The target is a cupin domain-containing protein from Micrococcales.

Target sequence: MLQATTIILEHTSIPPEQVVEGSPTTGLAVLVEGTPEIGVWEHTPGVSTDIEVDELHVVLAGDATLEIEGHETLYLVPGAIVRLTTGMRTTWTVRETLRKLYVA

Starting nanobody binder, numbered sequentially like the target: EVQLLESGGGEVQPGGSLRLSCAASGFTFDDDVLSWYRQAPGKQREWVSVILFNPITVYAESVKGRFTISRDNAKNTLYLQMSSLRAEDTAVYYCAKLEWHDLRSRPTYWGQGTLVTVKP

Structure prediction before any mutation:
Amino acid sequence: MLQATTIILEHTSIPPEQVVEGSPTTGLAVLVEGTPEIGVWEHTPGVSTDIEVDELHVVLAGDATLEIEGHETLYLVPGAIVRLTTGMRTTWTVRETLRKLYVA
Amino acid sequence: EVQLLESGGGEVQPGGSLRLSCAASGFTFDDDVLSWYRQAPGKQREWVSVILFNPITVYAESVKGRFTISRDNAKNTLYLQMSSLRAEDTAVYYCAKLEWHDLRSRPTYWGQGTLVTVKP
Repeated sequence: MLQATTIILEHTSIPPEQVVEGSPTTGLAVLVEGTPEIGVWEHTPGVSTDIEVDELHVVLAGDATLEIEGHETLYLVPGAIVRLTTGMRTTWTVRETLRKLYVA
Repeated sequence: EVQLLESGGGEVQPGGSLRLSCAASGFTFDDDVLSWYRQAPGKQREWVSVILFNPITVYAESVKGRFTISRDNAKNTLYLQMSSLRAEDTAVYYCAKLEWHDLRSRPTYWGQGTLVTVKP
């Protein structure tokens, strides 16, 4: 049994061109390799941008706002489920470290 | 018409087990995101567990390792197997069908709930 909410993630910096505020970092652990890939991702407080790929997210912990060009703003709390598609331009405003399970 | 009906609640001692069931009708059961929520007296309803497409299961931290969500598509039934129950698990448990609204899945249909009481 995998412990997605408690697994310790090795963090790396976010590319500077994607950082809007603060000094956030991200952590990633792949739990199941393949198609779909299943893993755990987290983002410390701060604001970053990204260009997304197809994936489904379940928020495990944290508090964040996700802005997606052309879509309504999403408020992310535990239990929130979000589907993203390739090419979406996103802005992640993280107030409390956001941890999610992703399926890609 | 979507209908969800929970059953299996009752009183149990700390450390005990219960299995909750949610009989579902009015939709294609195996295509949907199904979830359990709970509401303790005086508290907001909180997420417990979700089962996703390709039977991926996700749990709130407070129930992880103790609760197991599953479904039987032949019976159109969602289950929550609860073990190692604690007093703080006392709540009305709700089955929910989540629907996509743009990019976010959210509960749109709820059952009436089944009461689980874990004695102090």

All structures and binding outcomes here are computational predictions, and none has been measured.

Q: After L103V in the binder's CDR3 loop, does predicted binding go down?

A: Yes, sharply. Leu103 rests against the target's His71 and Met88 and shares a backbone hydrogen bond with its Arg83. The valine variant has no reliable pose, perhaps because a shorter side chain cannot reach as far from this loop arrangement. The starting sequence remains the working design.

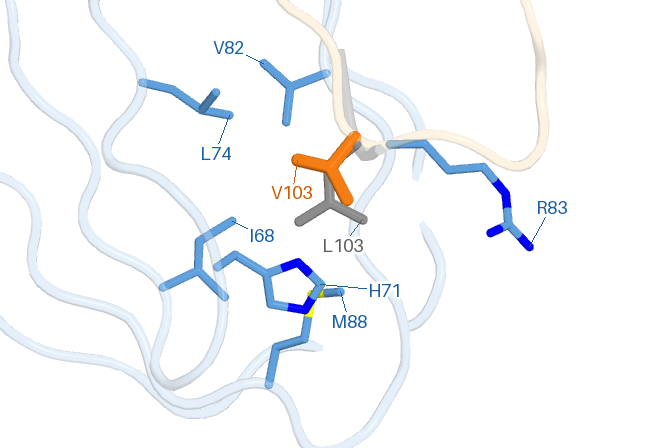
L103V, with the old side chain gray, the new one orange, and target Ile68, His71, Leu74, Val82, Arg83 and Met88 blue. These views use one predicted model apiece and draw its polar contacts as dashes; some don't hold up in repeat predictions, and the text doesn't count them.

Q: Is the CDR3 variant D102E predicted to bind more or less avidly than the working design?

A: Far less avidly. Asp102 hydrogen-bonds to target His71 while lying near the like charge of target Glu72. Glutamate keeps that charge on a longer arm, which may spoil the bond's geometry, though the variant cannot be placed with confidence.

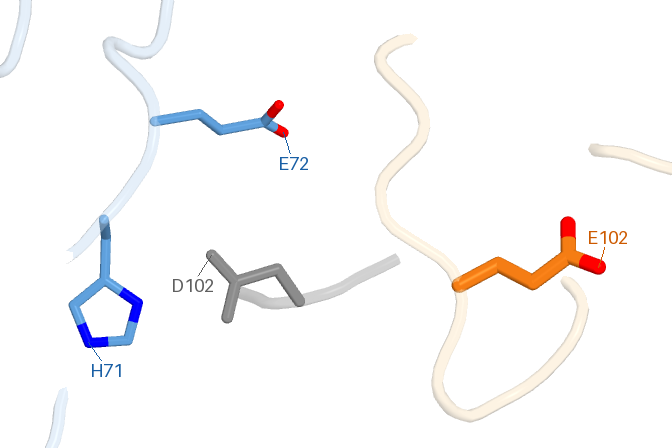
D102E laid onto the earlier pose, beside target His71 and Glu72.

Q: Would the binder be expected to bind better or worse after L103R?

A: Much worse. Arginine brings a long, charged side chain to the spot where leucine meets target His71 and Met88, and no dependable pose results. This largely nonpolar patch probably cannot repay the cost of stripping water from a charge.

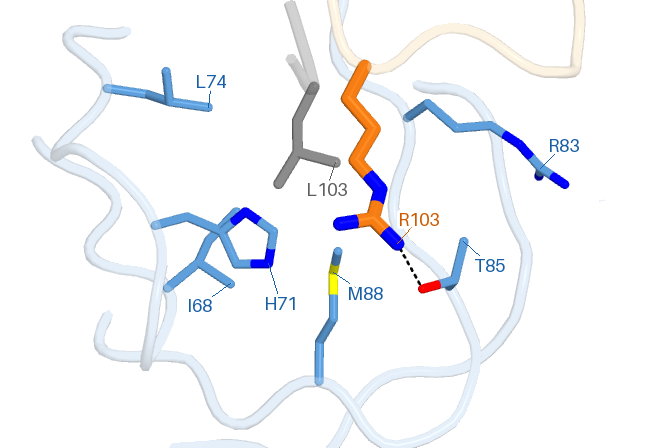
L103R among target Ile68, His71, Leu74, Arg83, Thr85 and Met88.

Q: Does W100D in CDR3 disrupt the modelled association with the target?

A: Yes, severely. Trp100 spreads across target Leu56, Ile81, Val82 and Arg83, whereas the aspartate variant finds no convincing position. Any attraction to that arginine seems a poor trade for a broad hydrophobic ring.

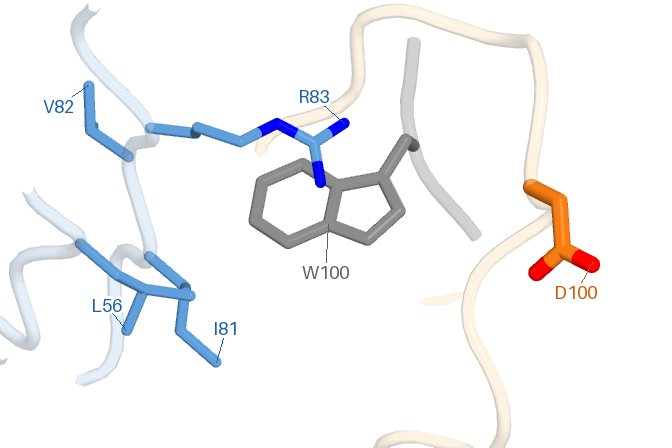
W100D laid onto the earlier pose, with target Leu56, Ile81, Val82 and Arg83.

Q: With I56L and V58L in CDR2 and S105Y in CDR3, is the binder expected to keep, gain or lose binding?

A: Likely to lose a great deal. Binder Ile56 touches target Ile38 and Val103, binder Val58 meets the target's own Val58, and Ser105 lies against target Ile81, bonding backbone to backbone. The new shapes may fit badly, but the pose is uncertain and this round singles out no substitution.

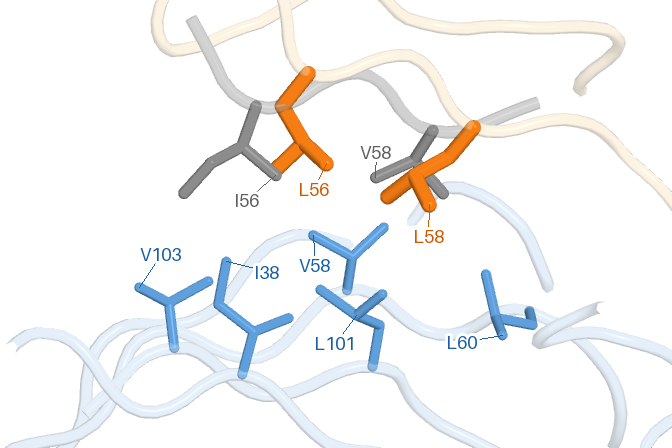
V58L and I56L near target Ile38, Val58, Leu60, Leu101 and Val103.

Q: Does predicted binding fall after L103S?

A: Yes, steeply, and the complex is left ill-defined. Serine could in principle keep the backbone bond to target Arg83, but it is probably too small and polar to replace leucine against target His71 and Met88.

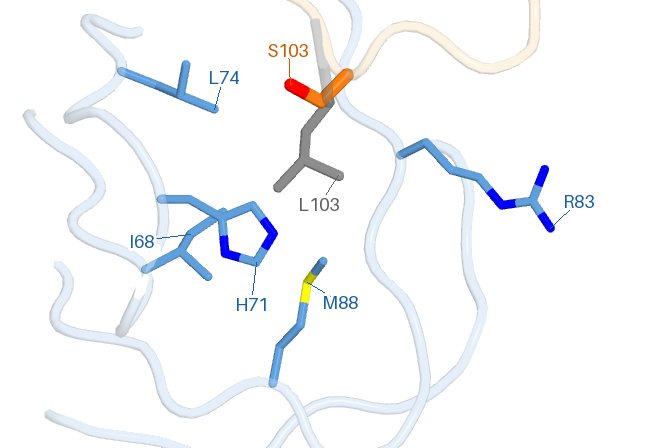
L103S with target Ile68, His71, Leu74, Arg83 and Met88.

Q: With I56L alone, is modelled binding more or less avid?

A: Far less avid. Leucine only moves a branch of the side chain that touches target Ile38 and Val103, yet the binder no longer has a trustworthy pose. Shape may matter more here than hydrophobicity, and this substitution could by itself account for the loss seen alongside V58L and S105Y.

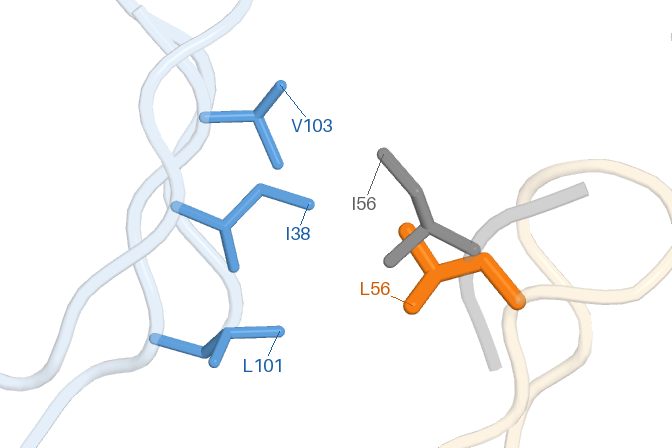
I56L beside target Ile38, Leu101 and Val103.

Q: Is binding predicted to be better or worse after D102S, L103Q and R104S in CDR3?

A: Much worse. The round replaces the aspartate bonded to target His71, the leucine against target His71 and Met88, and an arginine that only grazes target Leu74, Tyr75, Ala80 and Ile81. No clear pose emerges. Lost nonpolar contact is a plausible cause, but the effects cannot be separated.

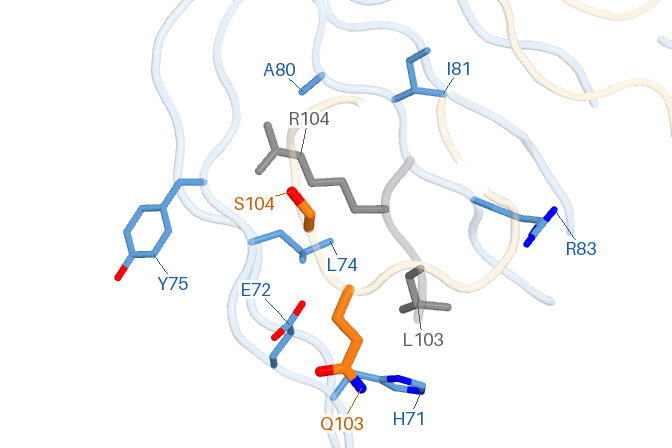
L103Q and R104S laid onto the earlier pose, with target His71, Glu72, Leu74, Tyr75, Ala80, Ile81 and Arg83.

Q: Do V58N, W100Y and S105L together disrupt the predicted association?

A: Yes, badly. Asparagine makes the partner of target Val58 polar, tyrosine shrinks the ring over target Leu56 and Ile81 to Arg83, and leucine adds bulk beside target Ile81. With the new contacts unresolved, the blame cannot be assigned.

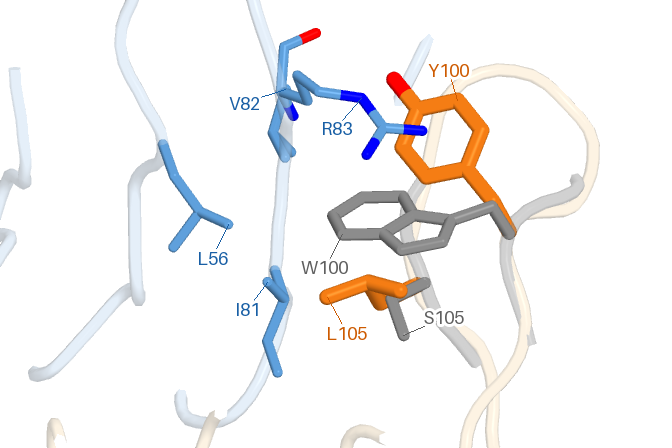
W100Y and S105L laid onto the earlier pose, with target Leu56, Ile81, Val82 and Arg83.

Q: Is W100Y on its own expected to keep, gain or lose binding?

A: Likely to lose heavily. Tyrosine is still aromatic, but gives no reliable pose. Spanning target Leu56, Ile81, Val82 and Arg83 seems to take tryptophan's larger double ring. The previous round therefore says little about V58N or S105L.

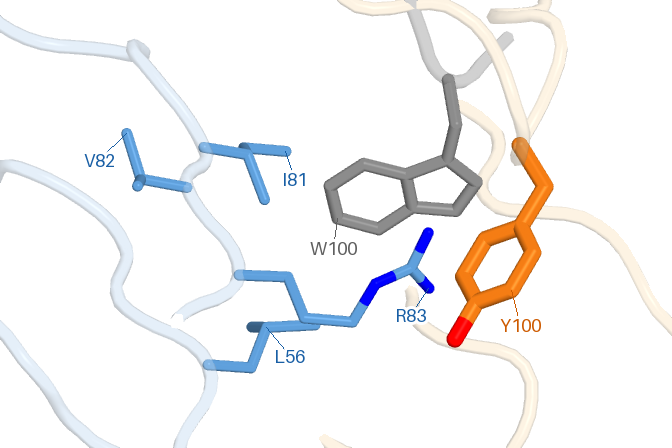
W100Y laid onto the earlier pose, by target Leu56, Ile81, Val82 and Arg83.

Q: After D102F, does computed binding go down?

A: Yes, a long way. Phenylalanine removes the negative charge near target Glu72, but also the side-chain hydrogen bond to target His71. Its bulky ring may not suit this polar spot, although the variant's placement is too doubtful to tell.

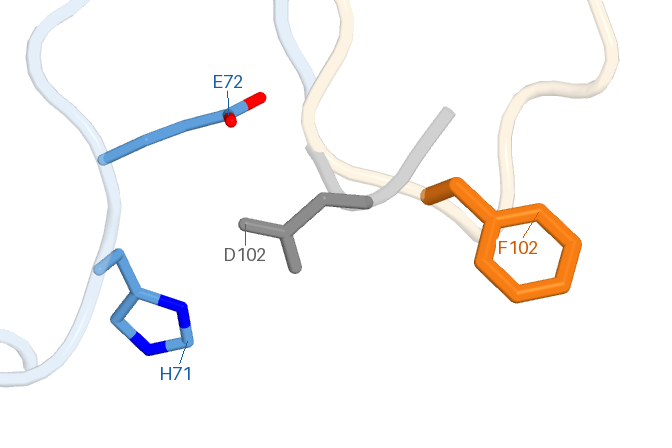
D102F next to target His71 and Glu72.

Q: Is the variant with I56Y, D102S and S105T predicted to bind more or less avidly?

A: Far less avidly, so the working design is still the starting sequence. Tyrosine enlarges the residue facing target Ile38 and Val103, serine replaces the aspartate bonded to target His71, and threonine adds a branch beside target Ile81. Without a settled pose, any of them could be responsible.

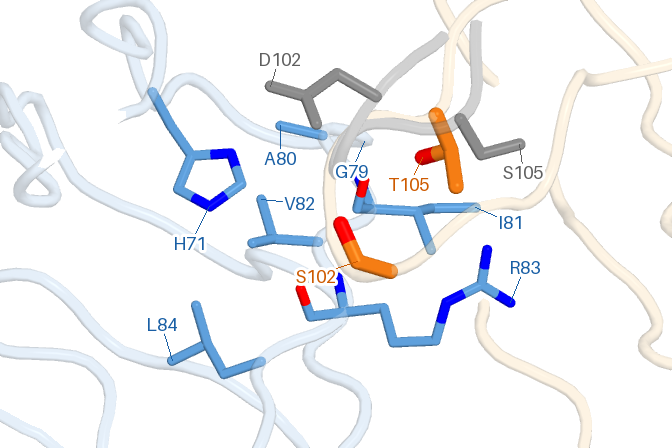
D102S and S105T laid onto the earlier pose, with target His71 and Gly79 through Leu84.

Q: Would modelled binding be better or worse after I56G, D102G and S105L?

A: Better, and this becomes the working design. Gly56 gives up the contacts with target Ile38 and Val103. Gly102 trades the bond to target His71 for one from its backbone to target Arg83. Leu105 keeps serine's backbone bond and packing with target Ile81, now offering it a hydrophobic partner. Nearby, binder Leu103 gains contact with target Leu74, and Arg104 bonds to the backbone of target Tyr75. The loop may be settling more favorably, but no single substitution can take the credit.

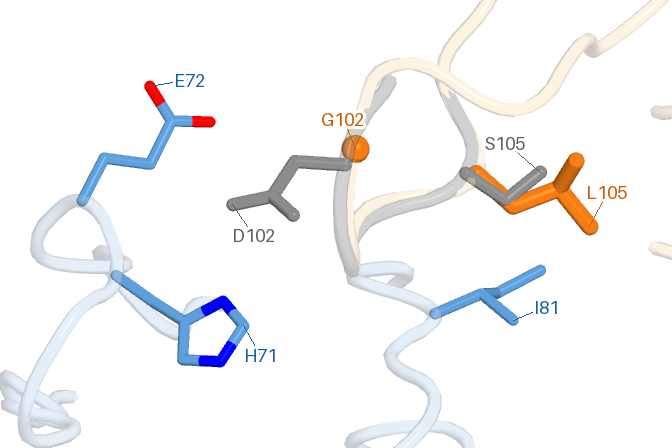
D102G and S105L with target His71, Glu72 and Ile81.

Q: Does L105V disrupt the computed association?

A: Yes, severely. Leu105 holds target Ile81 through both packing and a backbone bond, while the valine variant cannot be reliably positioned. Hydrophobicity alone seems insufficient, and valine may be too short or branch too close to the backbone.

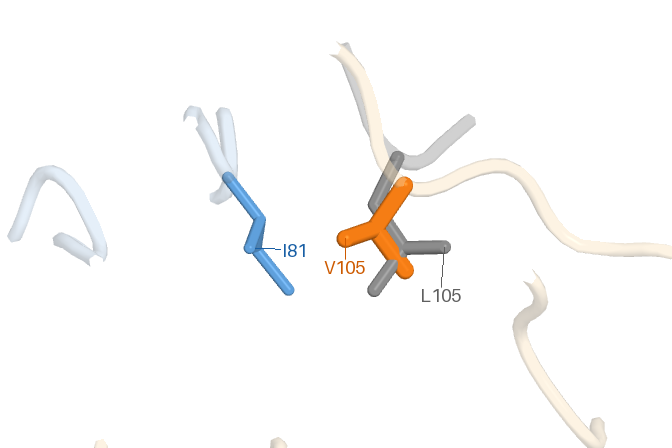
L105V beside target Ile81.

Q: With V58W, W100D and R104V, is the binder expected to keep, gain or lose binding?

A: Likely to lose much of it. Binder Val58 only brushes target Val58, Leu60 and Leu101 in the working design, but Trp100 covers target Leu56, Val82 and Arg83, and Arg104 touches target Ala80 and bonds to the Tyr75 backbone. The variant has no credible pose. W100D was very damaging alone earlier and may be explanation enough.

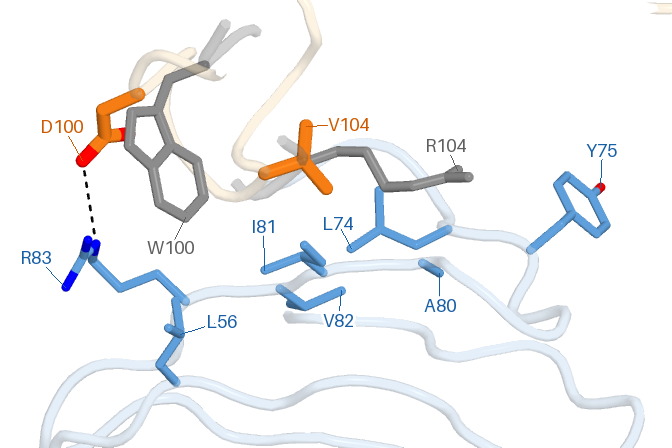
R104V and W100D with target Leu56, Leu74, Tyr75 and Ala80 through Arg83.

Q: When L103V is made in the present working design, does predicted binding go down?

A: No, it goes up, and the substitution is carried forward. Binder Val103 keeps the backbone bond to target Arg83 and the contact with Leu74, exchanging target His71 and Met88 for Val82. Gly102 loses its bond to target Arg83, but in CDR2, Pro55 now meets target Val103 and binder Val58 meets target Leu101. The same substitution was very harmful in the starting sequence, so its effect depends on the other residues. They may now let a smaller side chain seat the binder differently.

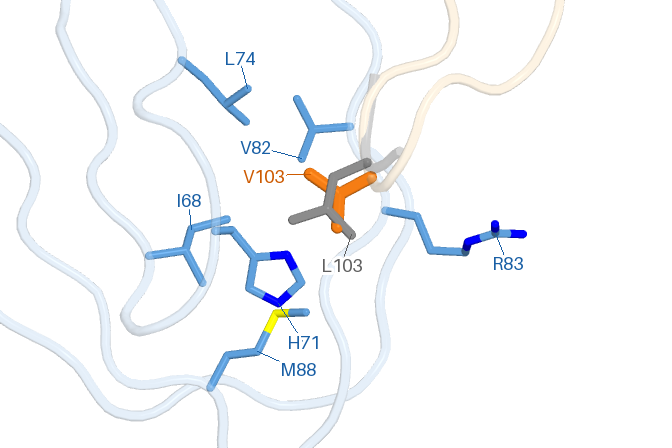
L103V among target Ile68, His71, Leu74, Val82, Arg83 and Met88.

Q: Is the CDR2 variant Y59G predicted to bind more or less avidly?

A: Less avidly, so Tyr59 stays. Both tyrosine and glycine make only glancing contact with target Thr5 and Leu60, and the changes appear elsewhere. Binder Val58 loses target Leu101 and Lys64 loses target Thr5, while Trp47 gains target Leu60 and Gly102 regains its bond to target Arg83. These mixed shifts do not clearly explain the result, though tyrosine may help support the binder's own structure.

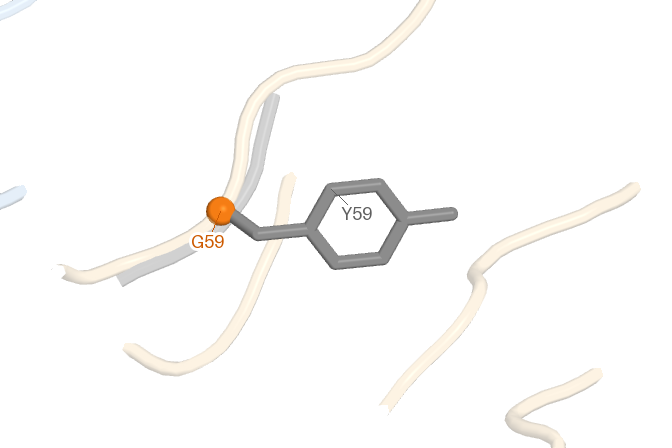
Y59G, with no target residue near enough to be drawn.

Q: Would the binder be expected to bind better or worse after G102D?

A: Better, and aspartate returns to the working design. Where Gly102 merely skims target Arg83, Asp102 lies against target His71 and hydrogen-bonds to it. Binder Val103 shifts from target Val82 to His71, and Arg104 gains packing with target Leu74. A short hydrogen-bond acceptor seems well matched to the histidine, which suggests that the earlier gain involving D102G may have come despite that substitution.

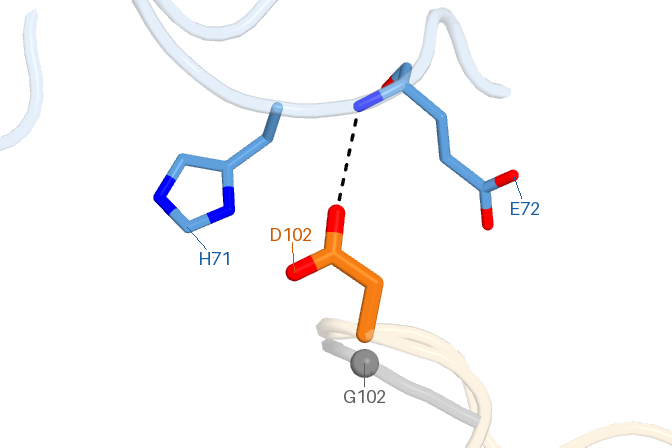
G102D beside target His71 and Glu72.

Q: Does D102P disrupt the predicted association?

A: Yes, greatly, and Asp102 is retained. Proline loses both the bond and the packing with target His71 and scarcely reaches target Arg83, while binder Pro55 loses contact with target Leu101. Its ring offers no hydrogen-bonding group and may also force an awkward bend in the loop.

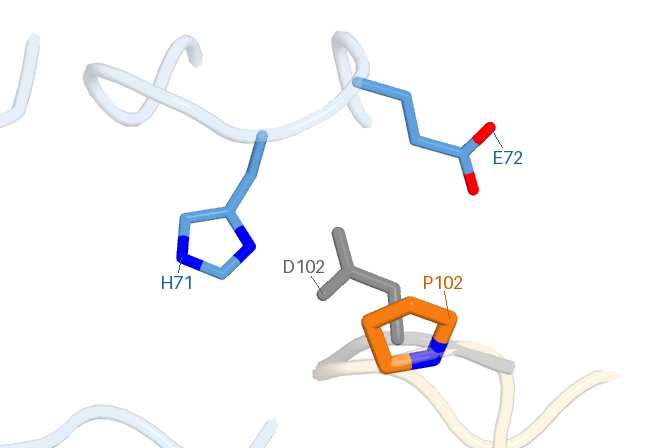
D102P near target His71 and Glu72.

The best design overall carries I56G, L103V and S105L, and is predicted to bind far better than the start, with a confidently modelled interface: EVQLLESGGGEVQPGGSLRLSCAASGFTFDDDVLSWYRQAPGKQREWVSVILFNPGTVYAESVKGRFTISRDNAKNTLYLQMSSLRAEDTAVYYCAKLEWHDVRLRPTYWGQGTLVTVKP

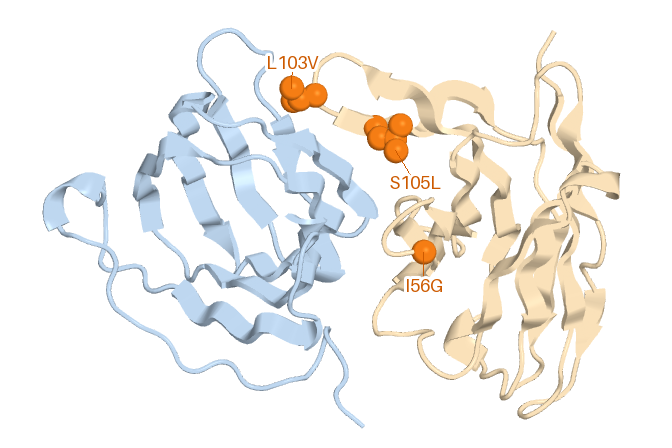
The whole final complex, with the target pale blue, the binder pale orange, and the side chains that differ from the start as orange spheres.

The predictions favor a CDR3 that pairs backbone to backbone with the target's strand, through binder position 103 at target Arg83 and position 105 at target Ile81. Around that pairing, they favor tryptophan at 100 against target Leu56 and Arg83, aspartate at 102 for target His71, and leucine at 105 over target Ile81. Position 103 suits an aliphatic side chain, leucine in the starting context and valine in the later one. Binder Arg104 adds contact with target Leu74 and the Tyr75 backbone, though it is never varied alone.

A second, mostly hydrophobic patch supports this loop. Binder Trp47 covers target Val58, Pro78 and Gly79, Val50 meets target Ile81, Pro55 meets target Ile38, Leu101 and Val103, and binder Val58 meets target Val58 and Leu101. Glycine is accepted at 56 in this arrangement, and framework Glu61 adds a hydrogen bond to target Thr5.

The predictions disfavor tyrosine or aspartate at binder position 100, glutamate, phenylalanine or proline at 102, and serine or arginine at 103. They also count against valine at 105, leucine at 56 and glycine at 59. Even conservative substitutions can be costly, and each preference is safest in the sequence context where it is seen.